Replacements in a minibinder against a death-on-curing family toxin

The target was a type II toxin-antitoxin system death-on-curing family toxin from Phycisphaerae.

Target sequence: MPEIVFLSPEDVIQIHRDQIEKYGGSPEVRDSGLLASAISTPESSFQGEYLHPSLPAMGAAYMFHLIQNHPFIDGNKRTGSMCALIFLNQNWAHLQVTVDQLGEMAFGIARSDLSKDQVIEIFEQHVEPYDSSDD

Starting binder, the first working design: DEDDEDEEEEILEFLIEIAEALKHYLERAIERVEKRLDSSGDEDRDRLRKLIENLERGARNLIDELEDAIERFQ

The two are predicted to dock like this:
């Protein structure tokens, strides 16, 4: 069984810092509990089974929860989107969407126009795995 | 109205930042795979080459779309 590489809290904080340093905004965490929850949810399990049982679902969970939980003062949409893309790439997959689809997801999540199940469905339809070299 | 204009500017910032972050990540990902190519046998080399092509294709397509969108707003 391939081992999934999840993002650490340090990874997420660095991704957020990069967004803020380049484009401005507050670097502050608004709610550290909601941040920790968003980071841990994609890897959460019950009785030895992931609650998000596929890479697309895990990627969608990063994007959804980092945006919806609003854990940072600024940069939640950008950070959530980048975390999902980086997570997928670290696990030899990529999200094949148009720029319109990416923007509509990020802003739709922020406005509560998209449910988590809807975001998962988009990821399931558009994530393309690479051929992993690890068996 | 002014809310619409703010949202469009925020979308532009979002696209720019994603494109630059993906470029950096792609460079790091390629370097990591190339190090494995240096130590690989013939069959592993072919598999790793395909993985590089897939990484380049996925990241490049998204970056190209983002750059095209940015040009349309300029």
């Amino acid at each position: 069984m391939p081992e999934i590489v999840f993002l650490s809290p340090e990874d997420v904080i660095q991704i957020h810092r990069d967004q803020i340093e380049k484009y401005g905004g507050s670097p502050e965490v608004r709610d550290s509990g909601l941040l920790a929850s968003a980071i841990s949810t994609p890897e959460s399990s019950f009785q030895g089974e992931y609650l998000h049982p596929s890479l697309p679902a895990m990627g969608a969970a990063y994007m959804f929860h980092l945006i919806q939980n609003h854990p940072f003062i600024d940069g939640n949409k950008r950070t959530g989107s980048m975390c999902a893309l980086i997570f997928l790439n670290q696990n030899w997959a990529h999200l094949q969407v148009t720029v319109d689809q990416l923007g509509e997801m990020a802003f739709g999540i922020a406005r509560s126009d998209l449910s988590k199940d809807q975001v998962i469905e988009i990821f399931e339809q558009h994530v393309e795995p690479y051929d992993s070299s690890d068996d | 109205d002014e809310d619409d204009e703010d949202e469009e500017e925020e979308i532009l910032e979002f696209l720019i930042e994603i494109a630059e972050a993906l470029k950096h990540y792609l460079e790091r990902a390629i370097e990591r795979v190339e190090k494995r190519l240096d130590s690989s046998g013939d069959e592993d080399r072919d598999r790793l080459r395909k993985l590089i092509e897939n990484l380049e294709r996925g990241a490049r397509n998204l970056i190209d779309e983002l750059e095209d969108a940015i040009e349309r707003f300029q």

All structures and binding effects were computed, and none was tested by experiment.

Candidate 1. Checked in silico, p.Glu7Gln + p.Phe14Met + p.Arg32His looked like a downgrade. No reliable pose emerged. On the binder's first helix, Phe14 had nestled among target Lys77, Arg78, Ser81, Leu102 and Ala106, while Glu7 had paired with target Arg111. Losing the ring or the charge may have mattered, whereas binder Arg32 had lacked a stable contact.

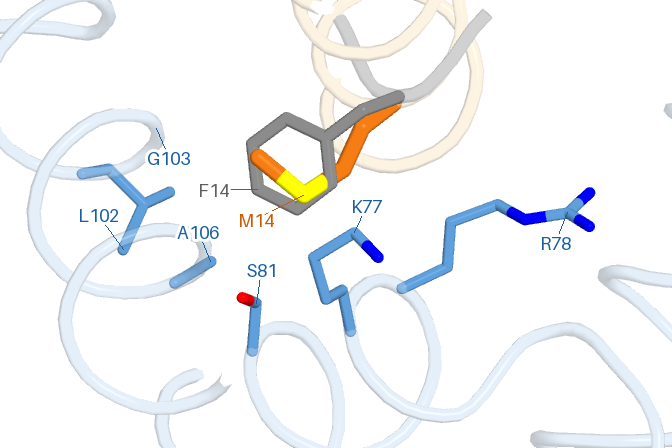
The p.Phe14Met site with target Lys77, Arg78, Ser81 and Leu102, showing the old side chain in gray, the new in orange and target residues in blue. Here and below, any dashes link polar atoms that lie close in one sampled model; only those that persist from model to model count as bonds in the text.

Candidate 2. The binder with p.Ile11Leu + p.Phe14Leu + p.Leu51Val was predicted to underperform the working design. Binder Ile11 had rested on target Phe107, and second-helix Leu51 on target Trp92, Tyr130 and Asp131. All three replacements stayed hydrophobic, yet placement became uncertain, suggesting that shape also mattered.

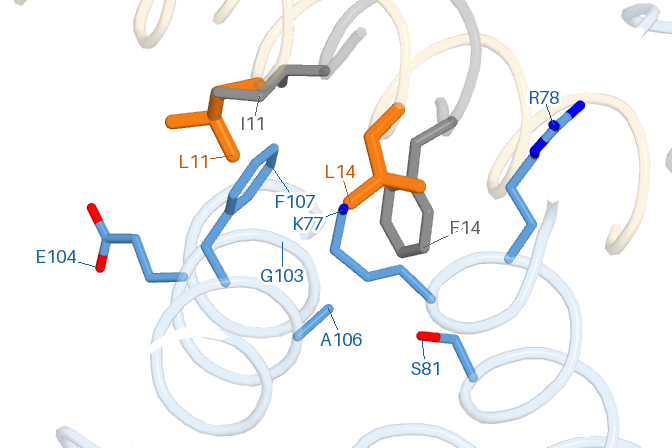
The p.Phe14Leu and p.Ile11Leu sites with target Lys77, Arg78, Ala106 and Phe107.

Candidate 3. The pair p.Phe14Leu + p.Gly58Ser appeared detrimental to predicted binding, again without a dependable pose. Binder Gly58 had only grazed target Tyr130, making the loss of the well-surrounded Phe14 ring the likelier cause, though it was not isolated.

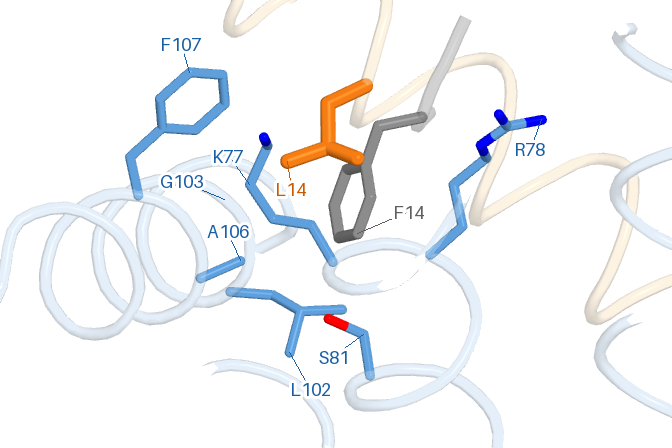
The p.Phe14Leu site with target Lys77, Arg78, Leu102 and Phe107.

Candidate 4. When p.Phe14Lys + p.Glu17Val was introduced, the computed verdict was impairment. The model could not place the binder convincingly. Lysine would have brought positive charge beside target Lys77 and Arg78, while valine could not replace the salt bridge from binder Glu17 to that arginine.

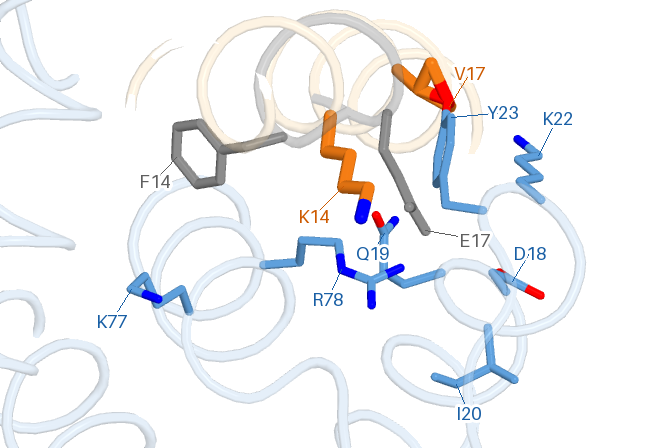
The p.Phe14Lys and p.Glu17Val sites with target Tyr23, Lys77 and Arg78.

Candidate 5. Taken together, p.Tyr25Phe + p.Val33Leu appeared about neutral for predicted binding, and the starting binder remained the working design. Binder Phe25 lay against target Ile86 as tyrosine had, so the hydroxyl seemed dispensable at this stage. Binder Leu33 did not keep valine's contact with target Trp92.

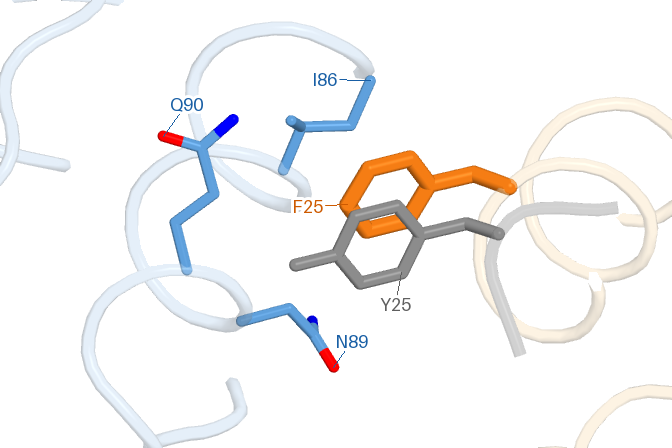
The p.Tyr25Phe site with target Ile86, Asn89 and Gln90.

Candidate 6. Bearing p.Gly58Ile + p.Glu65Gln, the binder was predicted to bind more strongly and became the working design. On its second helix, Ile58 reached target His94 and Tyr130, plausibly filling space that glycine had left empty. Binder Gln65 lost contact with target Thr98 but kept the hydrogen bond to the backbone of target Val99, which evidently needed no charge. Neither replacement was tested alone.

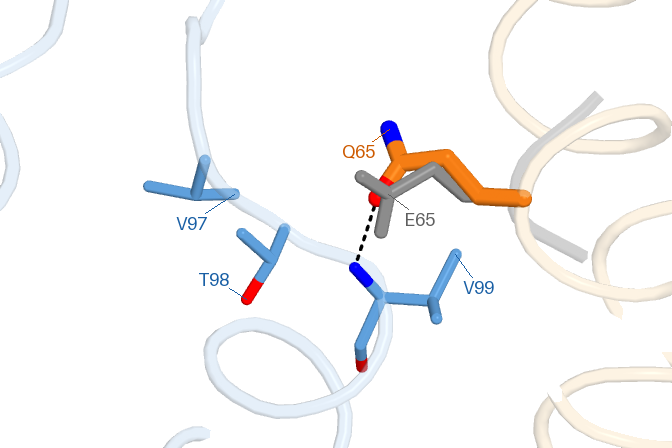
The p.Glu65Gln site with target Val97, Thr98 and Val99.

Candidate 7. In silico, p.Phe14Tyr + p.Ala21Ile + p.Gln65Asn looked like a large downgrade, with no trustworthy pose. The added hydroxyl may have crowded binder Phe14's niche, and branched isoleucine may have fitted poorly where binder Ala21 met target Met82. Asparagine, shorter than glutamine, may have missed the backbone of target Val99.

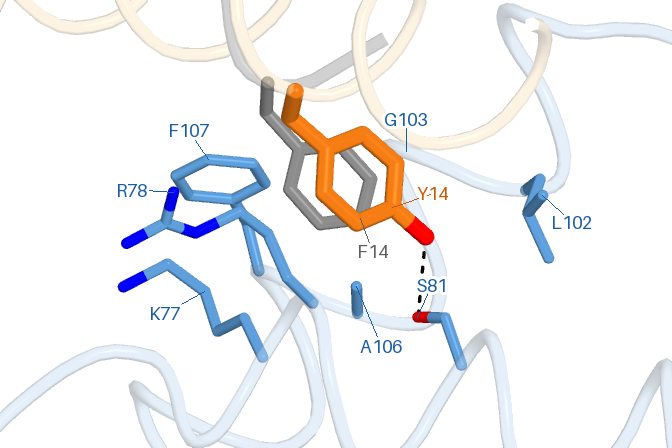
The p.Phe14Tyr site with target Lys77, Arg78, Ala106 and Phe107.

Candidate 8. The binder with p.Ile11Ser + p.Lys50His + p.Leu51Gln fell far short of the working design in predicted binding, and its position was unresolved. Binder Ile11 had covered target Gly103 and Phe107, while binder Lys50 and Leu51 had leaned on target Trp92. Polar serine and glutamine probably weakened hydrophobic packing at both ends of the interface.

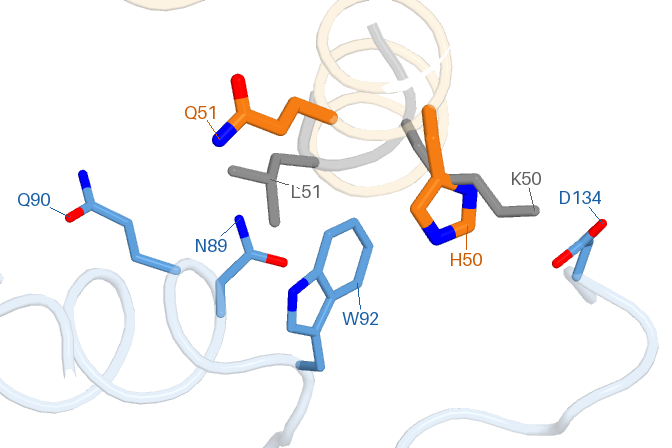
The p.Leu51Gln and p.Lys50His sites, laid onto the earlier design's pose, with target Asn89, Gln90 and Trp92.

Candidate 9. The combination p.Ala21Met + p.Tyr25Trp + p.Ile58Arg appeared detrimental to modeled binding. Binder Met21 added contacts with target Gln19 and Tyr23, but Trp25 lost target Ile15 and Arg58 lost target Tyr130. The pose shifted, perhaps to accommodate three larger side chains, and a new salt bridge from binder Arg72 to target Asp100 did not compensate.

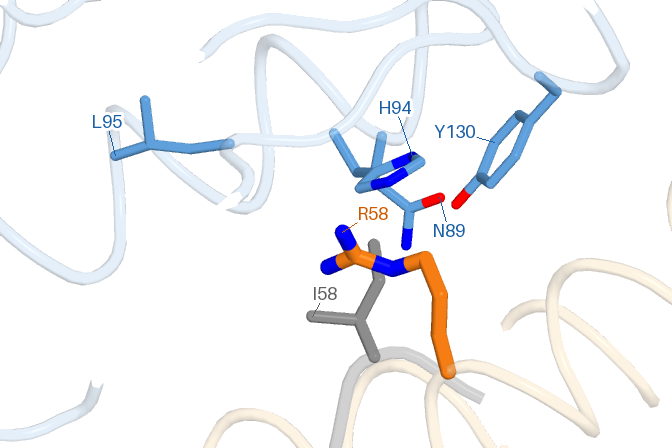
The p.Ile58Arg site with target Asn89, His94, Leu95 and Tyr130.

Candidate 10. With p.Lys50Leu + p.Arg57Leu + p.Gln65Lys introduced, the predicted verdict was severe impairment. No credible pose was found. Binder Lys50 had touched target Trp92, while Arg57 had only brushed the target. Lysine at binder position 65 could not accept a backbone hydrogen bond from target Val99 as glutamine could, one possible explanation.

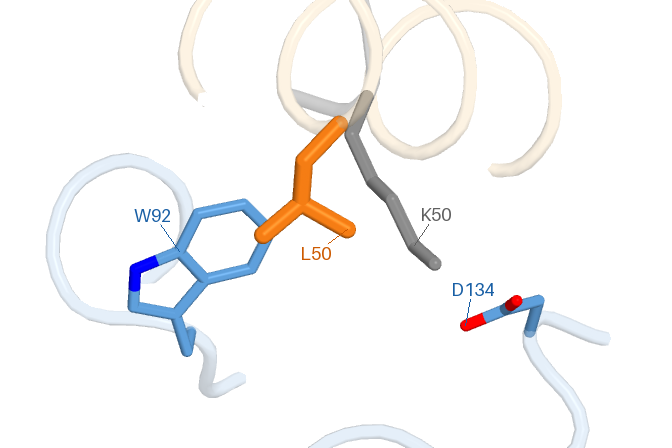
The p.Lys50Leu site, laid onto the earlier design's pose, with target Trp92 and Asp134.

Candidate 11. Taken as a pair, p.Val33Leu + p.Ala69Leu appeared to favor predicted binding greatly, and both entered the working design. Neither position had held a stable contact just beforehand. Now binder Leu33 met target Trp92 and Leu69 met target Val99, while Ile18 gained target Ser81 and Leu102. Longer hydrophobic side chains probably closed gaps. Leu33 had brought no gain in candidate 5, hinting at Leu69, but the backgrounds differed.

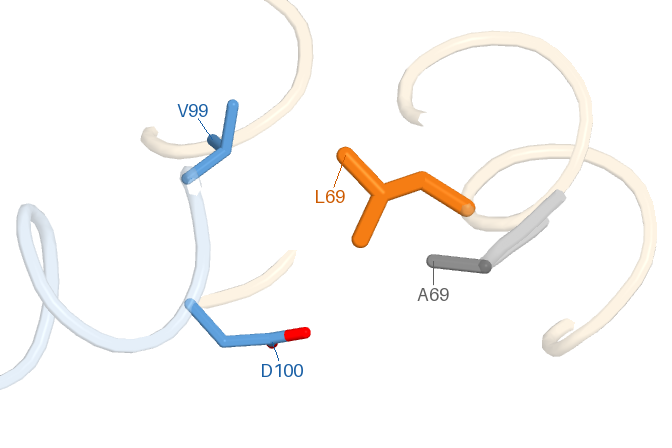
The p.Ala69Leu site with target Val99 and Asp100.

Candidate 12. Bearing p.Glu8Leu + p.Glu17Met, the binder was expected to bind far less strongly. Binder position 8 had no lasting contact either way. Met17 still lay against target Tyr23 and Arg78 but could not form the salt bridge, suggesting that packing was no substitute for charge. The pose also moved, separating binder Leu51 from target Trp92.

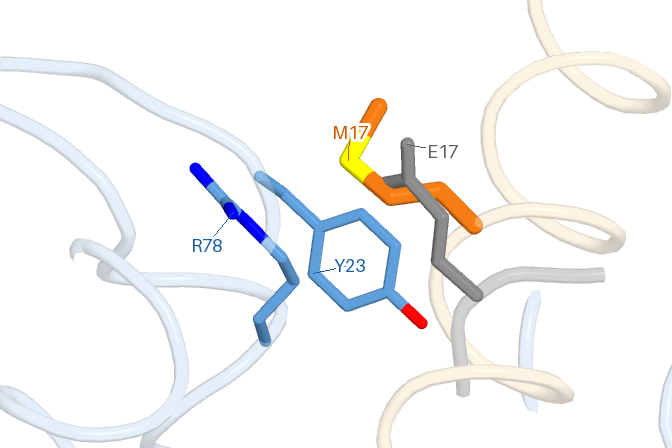
The p.Glu17Met site with target Tyr23 and Arg78.

Candidate 13. Checked computationally, p.Lys50Ser + p.Arg72Glu looked like a major downgrade. Binder position 50 was by now out of contact with either residue. Arg72, near the binder's C-terminus, had formed a salt bridge with target Asp100. Reversing its charge removed that bridge and may have added repulsion.

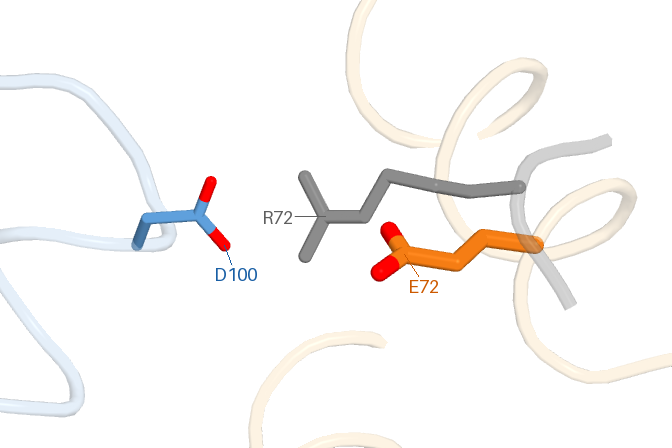
The p.Arg72Glu site with target Asp100.

Candidate 14. The binder with p.Tyr25His + p.Ala29Val + p.Leu62Ala was predicted to underperform the working design by a wide margin. Binder His25 still touched target Ile86 and Asn89 but lost the hydrogen bond that tyrosine had by then formed with Asn89. Binder positions 29 and 62 lost faint contacts. Binder Leu22 also parted from target Leu85, suggesting wider loosening.

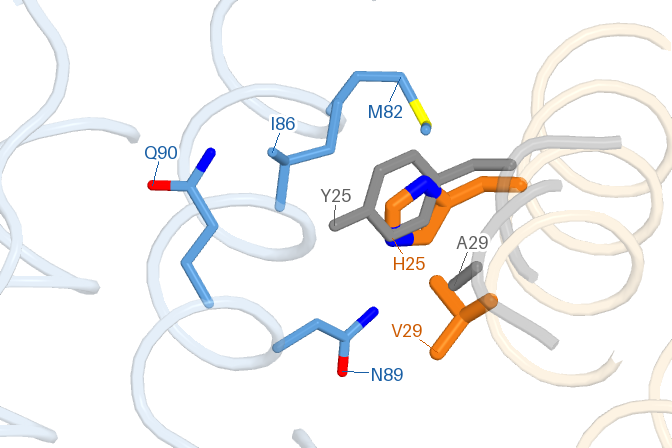
The p.Tyr25His and p.Ala29Val sites with target Met82, Ile86, Asn89 and Gln90.

Candidate 15. The set p.Leu22Phe + p.His24Arg + p.Asn54Thr appeared beneficial to predicted binding and was carried into the working design. Binder Phe22 kept target Met82 and Leu85, perhaps covering them more fully. However, binder Arg24 lay against the like-charged target Lys22, and Thr54 still touched target Tyr130 but lost a hydrogen bond to its backbone. The contacts did not clearly explain the gain.

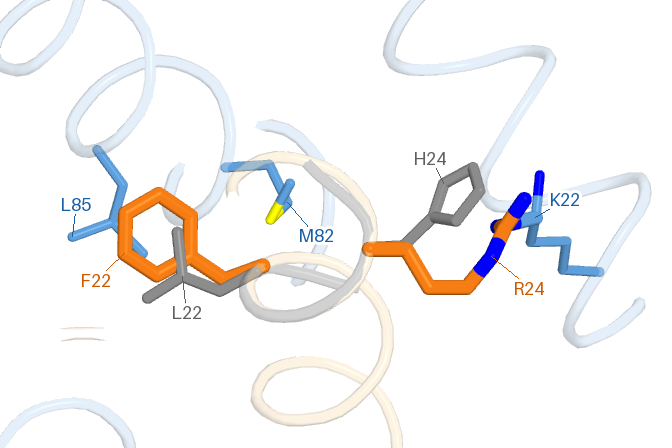
The p.Leu22Phe and p.His24Arg sites with target Lys22, Met82 and Leu85.

Candidate 16. Once p.Glu10Ala + p.Leu15Phe + p.Arg72Tyr was introduced, the modeled verdict was heavy impairment. Binder Ala10 kept target Phe107, and Phe15 kept target Val99 while trading Asp100 for Leu102. Binder Tyr72 lost the bridge to target Asp100, and Glu17 lost its bridge to target Arg78. The bulkier Phe15 may also have hindered packing, since binder Ala19 and Gln65 no longer rested on target Val99.

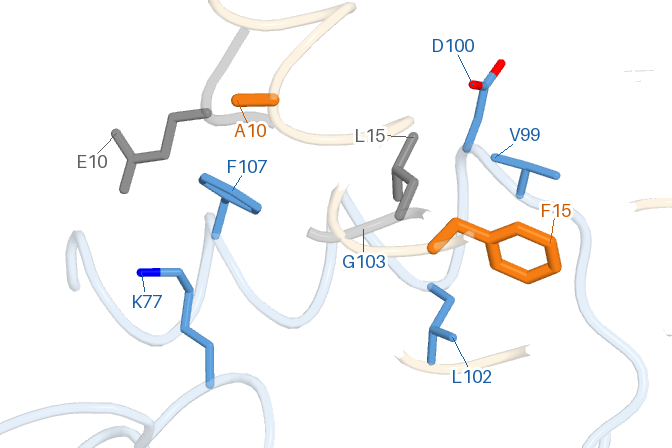
The p.Leu15Phe and p.Glu10Ala sites with target Val99, Asp100, Leu102 and Phe107.

Candidate 17. Taken together, p.Phe22Lys + p.Leu62Tyr + p.Arg72Lys appeared to disfavor predicted binding strongly. Binder Lys22 and Tyr62 gained hydrogen bonds to the target backbone at Leu95 and Val97, respectively. Yet the lysine lost target Met82 and put a charge beside hydrophobic target Leu85, which was probably costly. Binder Lys72 did not hold target Asp100 despite its positive charge.

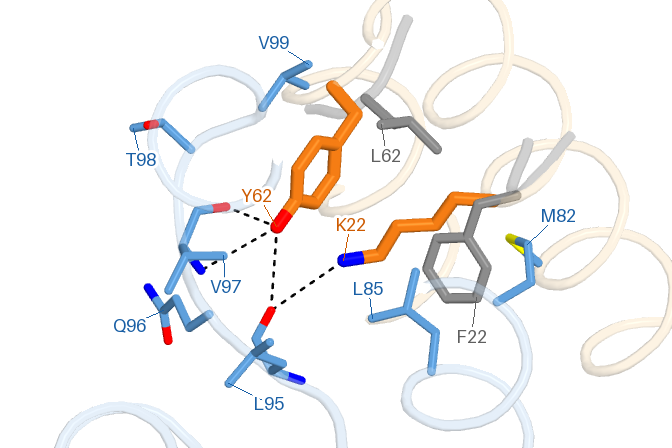
The p.Phe22Lys and p.Leu62Tyr sites with target Met82, Leu85, Leu95, Val97 and Val99.

The best design was candidate 15, carrying p.Leu22Phe + p.His24Arg + p.Val33Leu + p.Asn54Thr + p.Gly58Ile + p.Glu65Gln + p.Ala69Leu. Its interface was modeled with confidence, and it was predicted to bind far better than the start.

Its sequence: DEDDEDEEEEILEFLIEIAEAFKRYLERAIERLEKRLDSSGDEDRDRLRKLIETLERIARNLIDQLEDLIERFQ

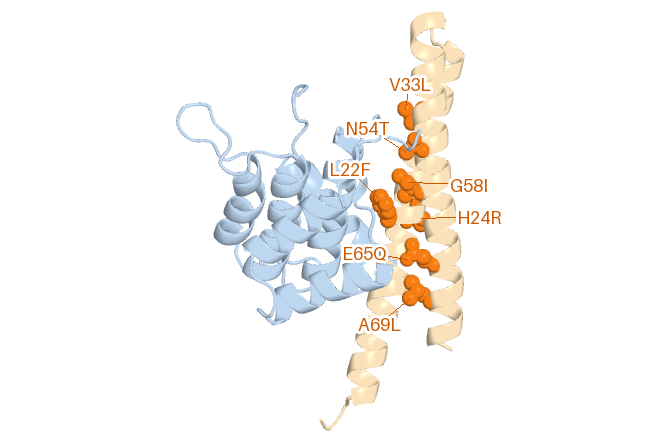
The whole final complex, with the target in pale blue, the binder in pale orange and side chains differing from the start as orange spheres.

Replacements always came in groups, so preferences at single positions remained inferences. The predictions favored a broad hydrophobic face. On the binder's first helix, Phe14 sat among target Lys77, Arg78, Gly103, Ala106 and Phe107, flanked by Ile11 and Ile18. Binder Phe22 covered target Met82 and Leu85, and Tyr25 covered target Ile86. Aliphatic side chains suited the rest: binder Leu33, Leu51 and Ile58 along target Trp92, His94 and Tyr130, and binder Leu15 and Leu69 on target Val99.

The favored polar links were binder Glu17 to target Arg78, binder Arg72 to target Asp100, and binder Gln65 to the backbone of target Val99. The predictions argued against replacing binder Phe14, breaking either salt bridge, shortening Gln65, or putting polar or charged side chains at binder positions 11, 22, 51 and 58.